# Fitting a Minibinder to the Flagellar Protein FliS

The binder covers a broad, mostly helical surface of the flagellar protein FliS from Rhodospirillaceae, where leucine, methionine and aromatic side chains lie among polar and charged ones. It is a 69-residue minibinder with three helices. All structures and binding outcomes here come from computation, and none has been measured.

Target sequence: MTNVAKALQAYGVARRAQPPLKVLVEVYDAVLTQVARAKVARVENRREDEFKCLSKATNILTEMDANLNRRDPDALAMTETLSRYYQTVIVQAHTAFRTKGDAGLDRYSSVHRQVLVMRDAWANLAGEPPLTAQEPHQEAVAG

Starting binder: LEHLSPKEKKKHAEEAIAIFAKMLNEEKKKLEGKYSIEETAEILIYKVIGKDGFERLKEWFEKHYGKNA

Predicted starting complex, target first:
Amino acid sequence: MTNVAKALQAYGVARRAQPPLKVLVEVYDAVLTQVARAKVARVENRREDEFKCLSKATNILTEMDANLNRRDPDALAMTETLSRYYQTVIVQAHTAFRTKGDAGLDRYSSVHRQVLVMRDAWANLAGEPPLTAQEPHQEAVAG
Amino acid sequence: LEHLSPKEKKKHAEEAIAIFAKMLNEEKKKLEGKYSIEETAEILIYKVIGKDGFERLKEWFEKHYGKNA
Repeated sequence: MTNVAKALQAYGVARRAQPPLKVLVEVYDAVLTQVARAKVARVENRREDEFKCLSKATNILTEMDANLNRRDPDALAMTETLSRYYQTVIVQAHTAFRTKGDAGLDRYSSVHRQVLVMRDAWANLAGEPPLTAQEPHQEAVAG
Repeated sequence: LEHLSPKEKKKHAEEAIAIFAKMLNEEKKKLEGKYSIEETAEILIYKVIGKDGFERLKEWFEKHYGKNA
């Protein structure tokens, strides 16, 4: 039995239900949803709802940063890079909230795009289609 | 600082992806190419987040976002 198979077997049925890459994609999808909702709330001048959605998105990013394994020296290049990425996105999201007018909306769109690039990278490794492919109404008809 | 261009913002994501891809290639060499890219990526995720970190993140996420609740 291979080392990967042994690790998967230790996870057993739970691995089949909740593999780590798929959980990451799910968490990133939630960030995308909350950023998009914050932008919609901004367009509709619902500033309290905008802040609630922004806070949900940044709380998820903060929690992802907090759960990085900083004890493994083989992973430090990746964990430091991911931590910097999460912190950068958090700052950008807060900046979007504070930026007036169309420039603020553009900043929300930019945050969404940056998160989408990373989400799709994880989804590809998990064997899942990118989000543009998950718009099957458009994709299947155009296909 | 606060004047990040869209190109600079995308660069951070692409930088993380490039580092992970490099780690994938290195791990694939250590594993002698015996596993798929997906399986190798999951081994790396256990290194980056750890099993305990994964469980904490999952539990926190379900508690706060209730799986479509």

Every mutation is in the binder, and each variant is compared with the parent sequence, meaning the best design up to that point.

## 1. E42M

Problem: Should I worry that E42M might wreck binding?

Solution: Yes, binding is predicted to worsen, so the mutation is dropped. Glu42, in binder helix 2, forms a salt bridge with target Arg15 and rests against target Pro20 and Leu21. Methionine has no charge to pair with arginine, which may explain the setback, but the variant cannot be placed reliably enough to tell what it touches.

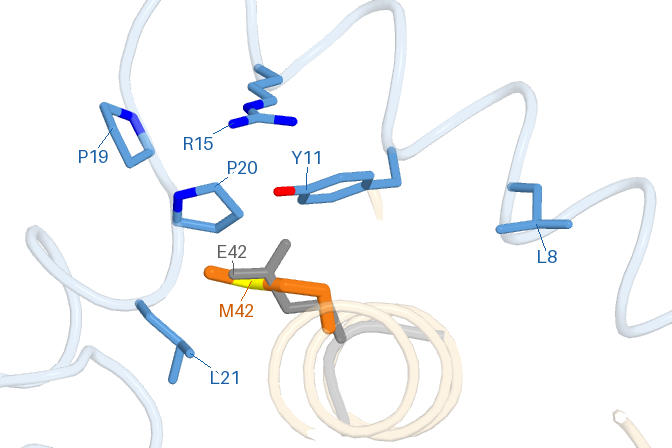
E42M, with the old side chain in gray, the new one in orange, and target residues including Arg15, Pro20 and Leu21 in blue. Throughout, dashed lines are the polar contacts of just the one model drawn; a bond that most other predictions lack is treated as absent in the text.

## 2. L4W

Problem: Would L4W make a stronger or a weaker binder?

Solution: Neither, by prediction, and the parent sequence stays. Leu4, in the binder's opening loop, only grazes target Thr88 and Gln92. The larger tryptophan settles against Thr88, while binder Lys58 loses contact with target Gln18.

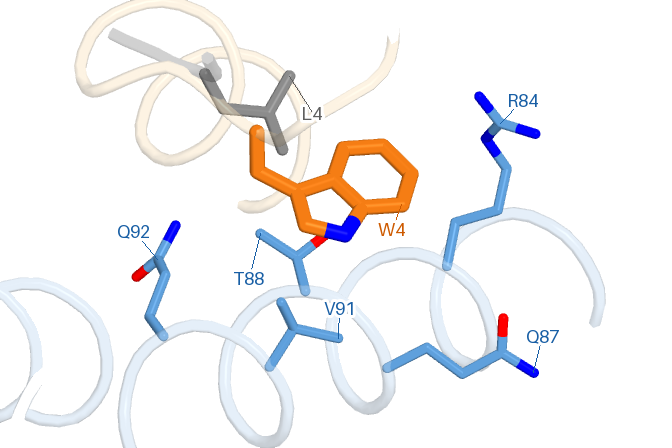
L4W near target Thr88 and Gln92, with the old binder laid onto the new pose.

## 3. I45Y/V48W

Problem: Is I45Y/V48W better than, worse than, or the same as the parent sequence?

Solution: Predicted binding is about the same, so neither helix 2 mutation is kept. Ile45 touches target Pro20, Leu21, Leu24 and Trp122, whereas tyrosine retains only Pro20 and Leu24. Binder Trp48 keeps valine's contact with target Met78 and its backbone hydrogen bond to Asn69, adding Ala75 and Trp122. The binder also shifts, exchanging several helix 1 contacts, so the bulky rings seem to rearrange the fit without improving it.

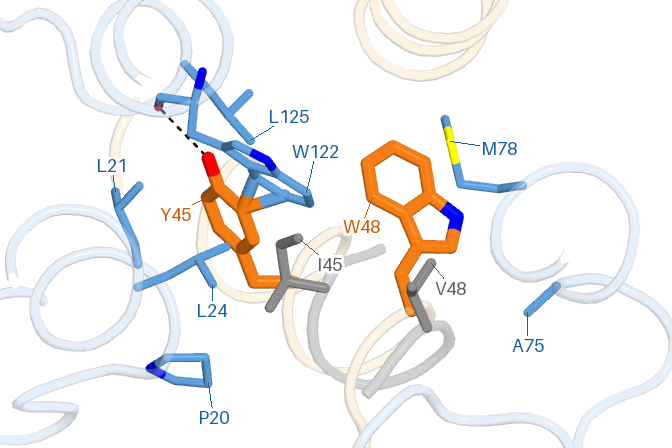
I45Y/V48W among target Pro20, Leu24, Ala75, Met78 and Trp122.

## 4. E55K

Problem: Does E55K make the association less stable?

Solution: No, modelled stability is about the same, and Glu55 remains. This helix 3 residue just brushes target Tyr11, and lysine finds no lasting partner. The position is probably too peripheral for a charge reversal to matter.

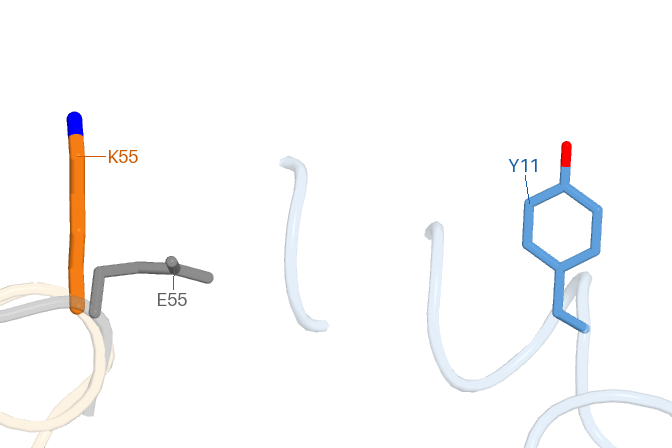
E55K beside target Tyr11.

## 5. K58F

Problem: I'm worried K58F might ruin binding. Should I be?

Solution: No, it is expected to leave binding alone, and the parent sequence stands. Lys58, in binder helix 3, lies against target Gln18, while phenylalanine meets target Arg16 and Val23 instead. The ring finds other surfaces to cover, with no evident advantage.

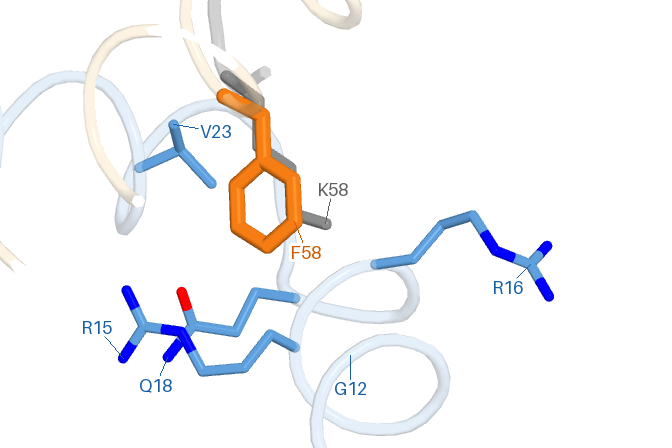
K58F with target Arg16, Gln18 and Val23.

## 6. E15H

Problem: Would E15H be a stronger or a weaker candidate?

Solution: Neither; it is computed to be equivalent and is set aside. Glu15, in binder helix 1, touches target Thr81 and forms a salt bridge with Arg84. Histidine keeps only the Thr81 contact, suggesting that this particular bridge contributes little.

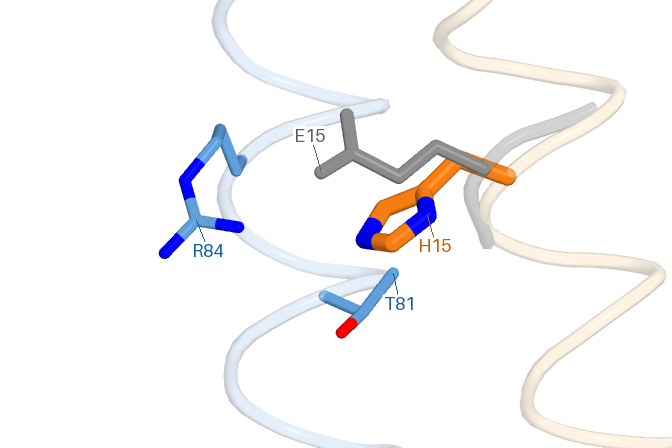
E15H next to target Thr81 and Arg84.

## 7. F20Q

Problem: Does F20Q bind better, worse, or the same?

Solution: Far better, according to the prediction, and it becomes the parent sequence. Phe20, in binder helix 1, contacts target Met78, Trp122 and Leu125. Glutamine keeps Met78 but trades the other two for Leu82 and Met118.

The binder shifts as well. Its Pro6 reaches target Arg107, its Lys9 reaches Val91, and its Ala13 moves from Tyr85 to Thr88. Binder Glu15 loses its bridge to target Arg84, and binder Ile17 leaves target Ala121.

Replacing an aromatic ring with a polar group often costs packing, but here the slimmer, more flexible side chain may let the helix seat better. I45Y/V48W produces many of the same secondary changes without benefit, which points toward the local fit of Gln20.

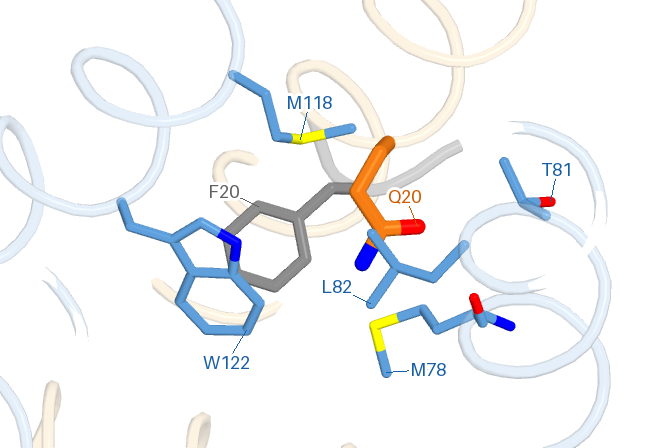
F20Q amid target Met78, Leu82, Met118 and Trp122, with the old binder laid onto the new pose.

## 8. L44Q

Problem: Does L44Q destabilize the complex?

Solution: Yes, the association is predicted to be less stable, so Leu44 stays in helix 2. Both side chains touch target Leu125, but with glutamine, binder Met23 loses target Thr81 and binder Lys47 loses target Met78. A polar amide is plausibly a poor neighbor for the target's leucine, which offers it no side-chain hydrogen bonds.

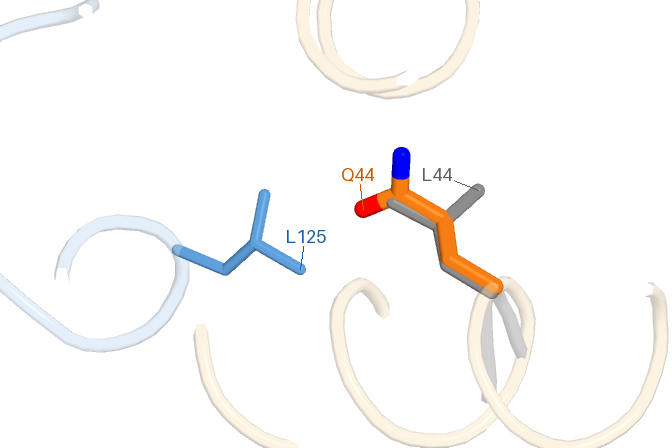
L44Q against target Leu125.

## 9. K9L

Problem: Is there reason to fear that K9L harms binding?

Solution: No, it is predicted to enhance binding and joins F20Q in the parent sequence. In binder helix 1, lysine and leucine both contact target Thr88, Val91 and Gln92. Leucine probably covers the nonpolar parts of this patch without the cost of drawing a charge away from water. Binder Ala41 also gains contact with target Leu125.

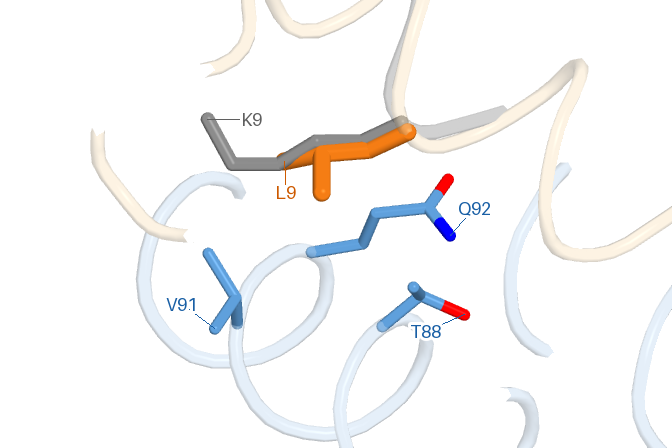
K9L facing target Thr88, Val91 and Gln92.

## 10. A16N/L24Y

Problem: Would A16N/L24Y strengthen or weaken binding?

Solution: The modelled binding is far weaker, and both helix 1 mutations are discarded. Ala16 touches target Tyr85, whereas asparagine meets Thr81, Leu82 and Met118. Binder Leu24 lies against target Trp122 and Leu125, and tyrosine keeps only Leu125.

The pose changes, separating binder Leu1, Leu9 and Ile17 from target Gln87, Val91 and Tyr85 respectively, although some new contacts form. The two larger side chains may push the helix out of its seat, but neither can be blamed alone.

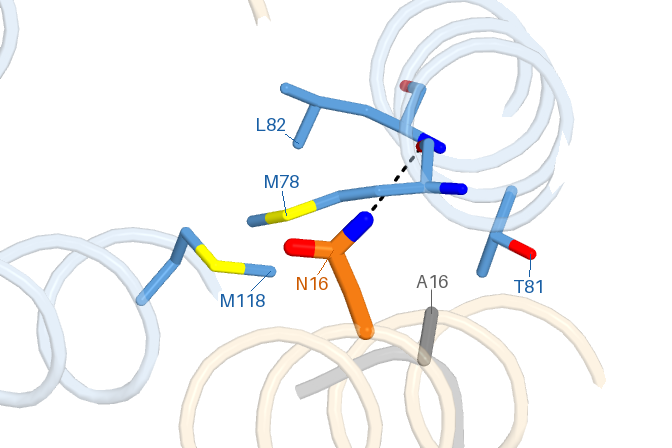
A16N near target Thr81, Leu82 and Met118, with the old binder laid onto the new pose.

## 11. E2N

Problem: Is E2N better, worse, or the same for binding?

Solution: About the same by computation, so it is not adopted. Glu2, in the binder's opening loop, rests on target Val91, which the shorter asparagine hardly reaches. That contact appears dispensable.

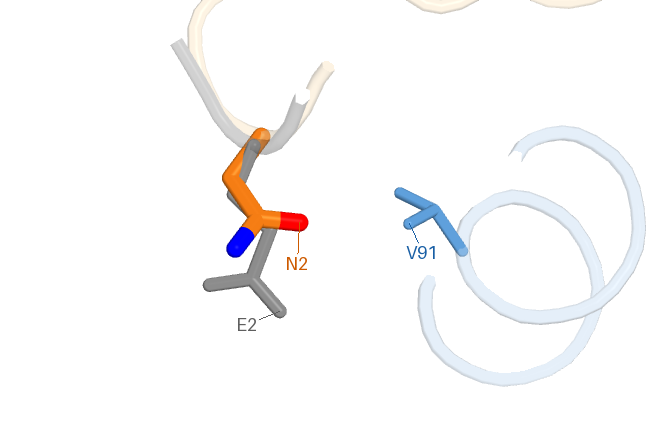
E2N beside target Val91.

## 12. Y46I

Problem: Does Y46I loosen the association?

Solution: No, predicted stability is essentially unchanged, and Tyr46 stays in helix 2. Its ring lies on target Pro20, while isoleucine merely skims target Asn69. Binder Tyr65 also loses its hydrogen bond to the backbone of target Lys56. The contacts do not explain why these losses are tolerated.

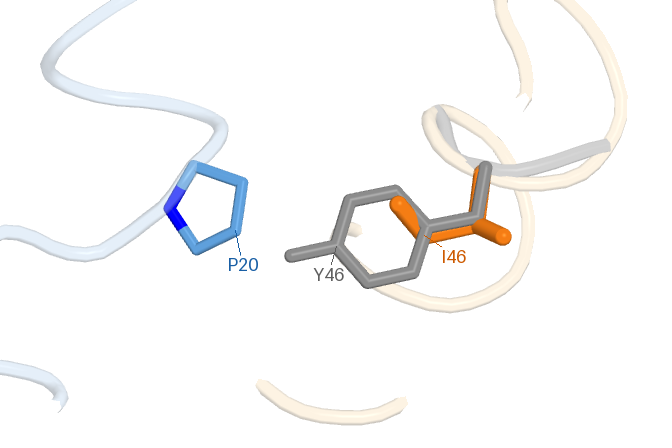
Y46I with target Pro20.

## 13. H12Q/A16D

Problem: Should I be concerned that H12Q/A16D might spoil binding?

Solution: No, binding is expected to improve, and both helix 1 mutations are carried forward. His12 scarcely meets target Thr88, whereas glutamine leans on Arg84. Binder Asp16 keeps alanine's contact with target Tyr85, adds Thr81 and forms a salt bridge with Arg84. Elsewhere, binder Glu27 gains target Met78, while binder Leu24 and Ala41 lose target Leu125.

Giving the arginine a negative partner, which asparagine at position 16 cannot supply, is a plausible source of the gain. This variant does not separate the two mutations, however.

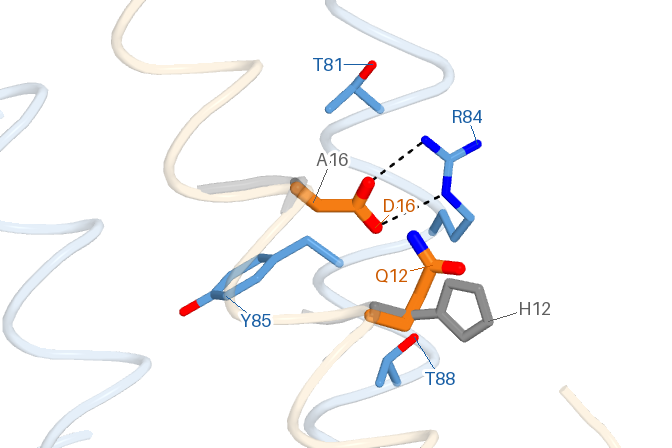
H12Q/A16D along target Thr81, Arg84, Tyr85 and Thr88.

## 14. L1P

Problem: Is L1P a stronger or a weaker candidate?

Solution: Neither; it is modelled as equivalent, and Leu1 remains. At the binder's tip, leucine contacts target Gln87 and Thr88, while proline only grazes Thr88 and Val91. Binder Leu24 regains target Leu125. Close packing at the terminus seems optional.

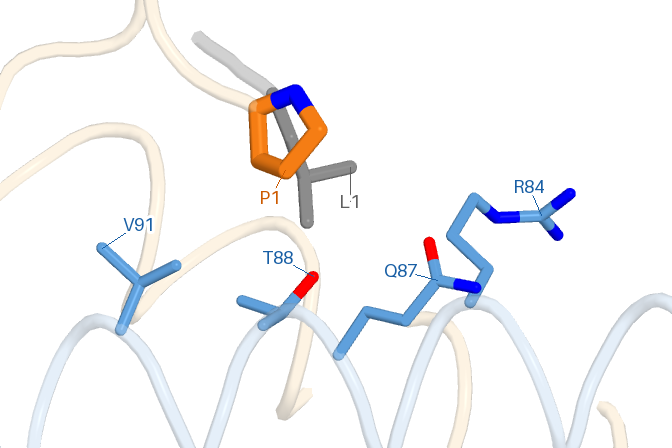
L1P near target Gln87, Thr88 and Val91.

## 15. Q12N

Problem: Compared with the parent sequence, is Q12N better, worse, or the same?

Solution: The same, as far as the prediction shows, so Gln12 stays in helix 1. Shortening it by one carbon removes its contact with target Arg84 and leaves no consistent partner. This hints that binder Asp16 matters more in H12Q/A16D, although removing the histidine could also help.

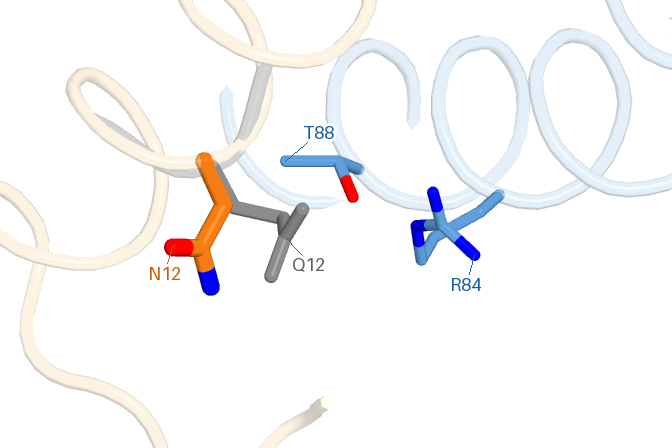
Q12N with target Arg84 and Thr88.

## 16. A69G

Problem: Does A69G make the complex less stable?

Solution: No, computed stability is about the same, and the mutation is left behind. The binder's last residue sits in a loop and makes no persistent contact as alanine or glycine, so the target presumably does not miss its methyl group.

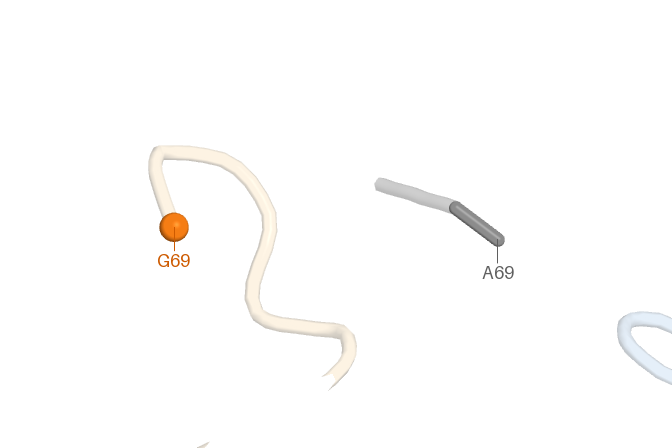
A69G, with the old binder laid onto the new pose and no target residue close enough to draw.

## 17. K58T

Problem: Need I worry that K58T damages binding?

Solution: No, predicted binding holds level, and the parent sequence is retained. In the current pose, Lys58 of binder helix 3 touches target Val23, as does threonine. Binder Phe54 also picks up target Leu24. As with K58F, neither lysine's length nor its charge seems necessary.

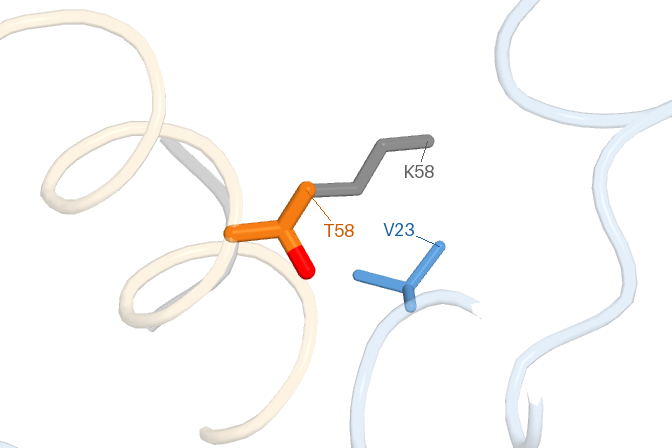
K58T against target Val23.

## 18. Y65R

Problem: Would Y65R bind more strongly or more weakly?

Solution: Neither is predicted, so Tyr65 stays in helix 3. It lies against target Lys56 and Ile60 and hydrogen-bonds to the Lys56 backbone. Arginine gives these up for a salt bridge with target Glu26, which may roughly compensate.

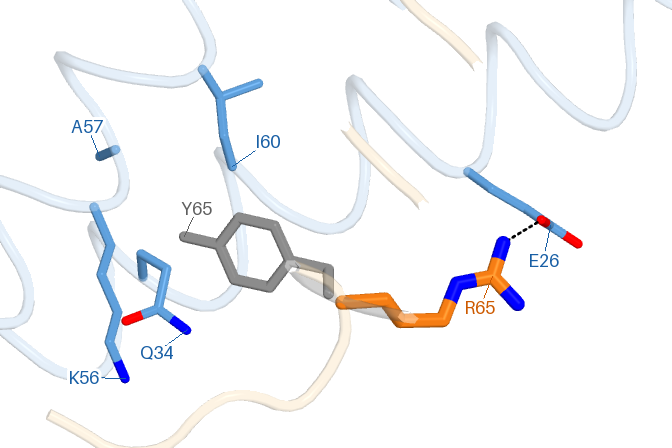
Y65R among target Glu26, Lys56 and Ile60.

## 19. L44A

Problem: Does L44A leave binding better, worse, or the same?

Solution: About the same in the model, and it is not kept. Alanine in helix 2 still touches target Leu125, as leucine does. Binder Leu24 gains target Ala121 and Leu125, and binder Lys28 hydrogen-bonds to the backbone of target Asn124. Read alongside L44Q, this suggests that nonpolar character matters more than size here.

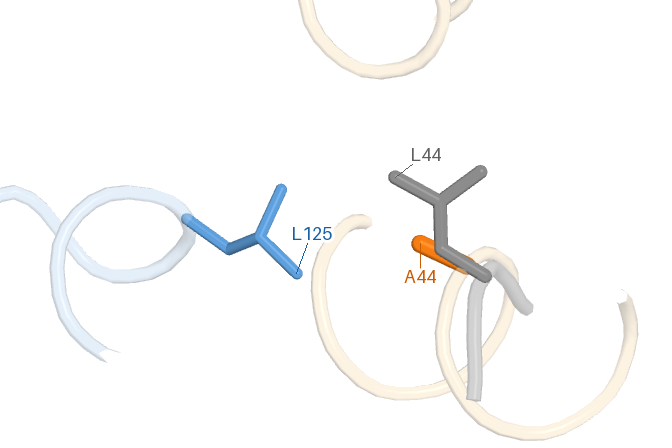
L44A beside target Leu125.

## What FliS wants from a binder

The best design is K9L/H12Q/A16D/F20Q. It is predicted to bind far better than the starting binder, and its interface is modelled with confidence.

Final binder: LEHLSPKELKKQAEEDIAIQAKMLNEEKKKLEGKYSIEETAEILIYKVIGKDGFERLKEWFEKHYGKNA

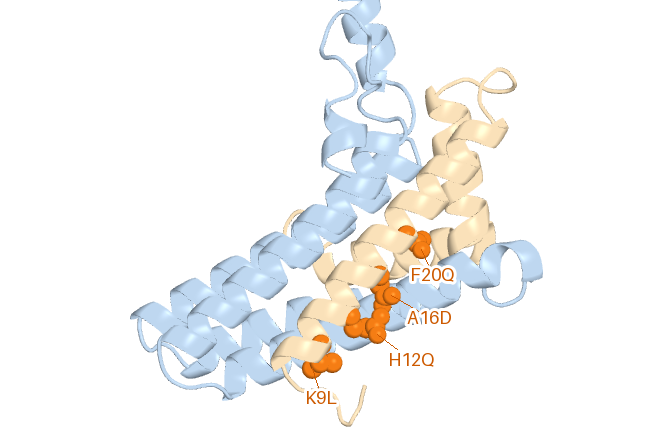
The whole final complex, with the target in pale blue, the binder in pale orange and the K9L/H12Q/A16D/F20Q side chains as orange spheres.

All the retained mutations lie in binder helix 1. The predictions most strongly favor glutamine over phenylalanine at position 20, against target Met78, Leu82 and Met118. They also favor nonpolar leucine at position 9, over target Thr88, Val91 and Gln92. Aspartate at 16, introduced together with glutamine at 12, supplies a negative partner for target Arg84.

The other helices provide a largely hydrophobic footing. Binder Ile45 and Val48 meet target Trp122, and the backbone of binder residues 47 to 49 hydrogen-bonds to target Asn69. Binder Phe54, Leu57, Trp60 and Phe61 cover target Val23, Met64, Ile60 and Val27 respectively, though no variant tests them.

The predictions favor keeping glutamate over methionine at binder position 42, keeping position 44 nonpolar, and avoiding the A16N/L24Y combination. They show no clear reward for the changes tried at the binder's ends or at positions 15, 46, 55, 58 and 65, nor for paired aromatic rings at 45 and 48.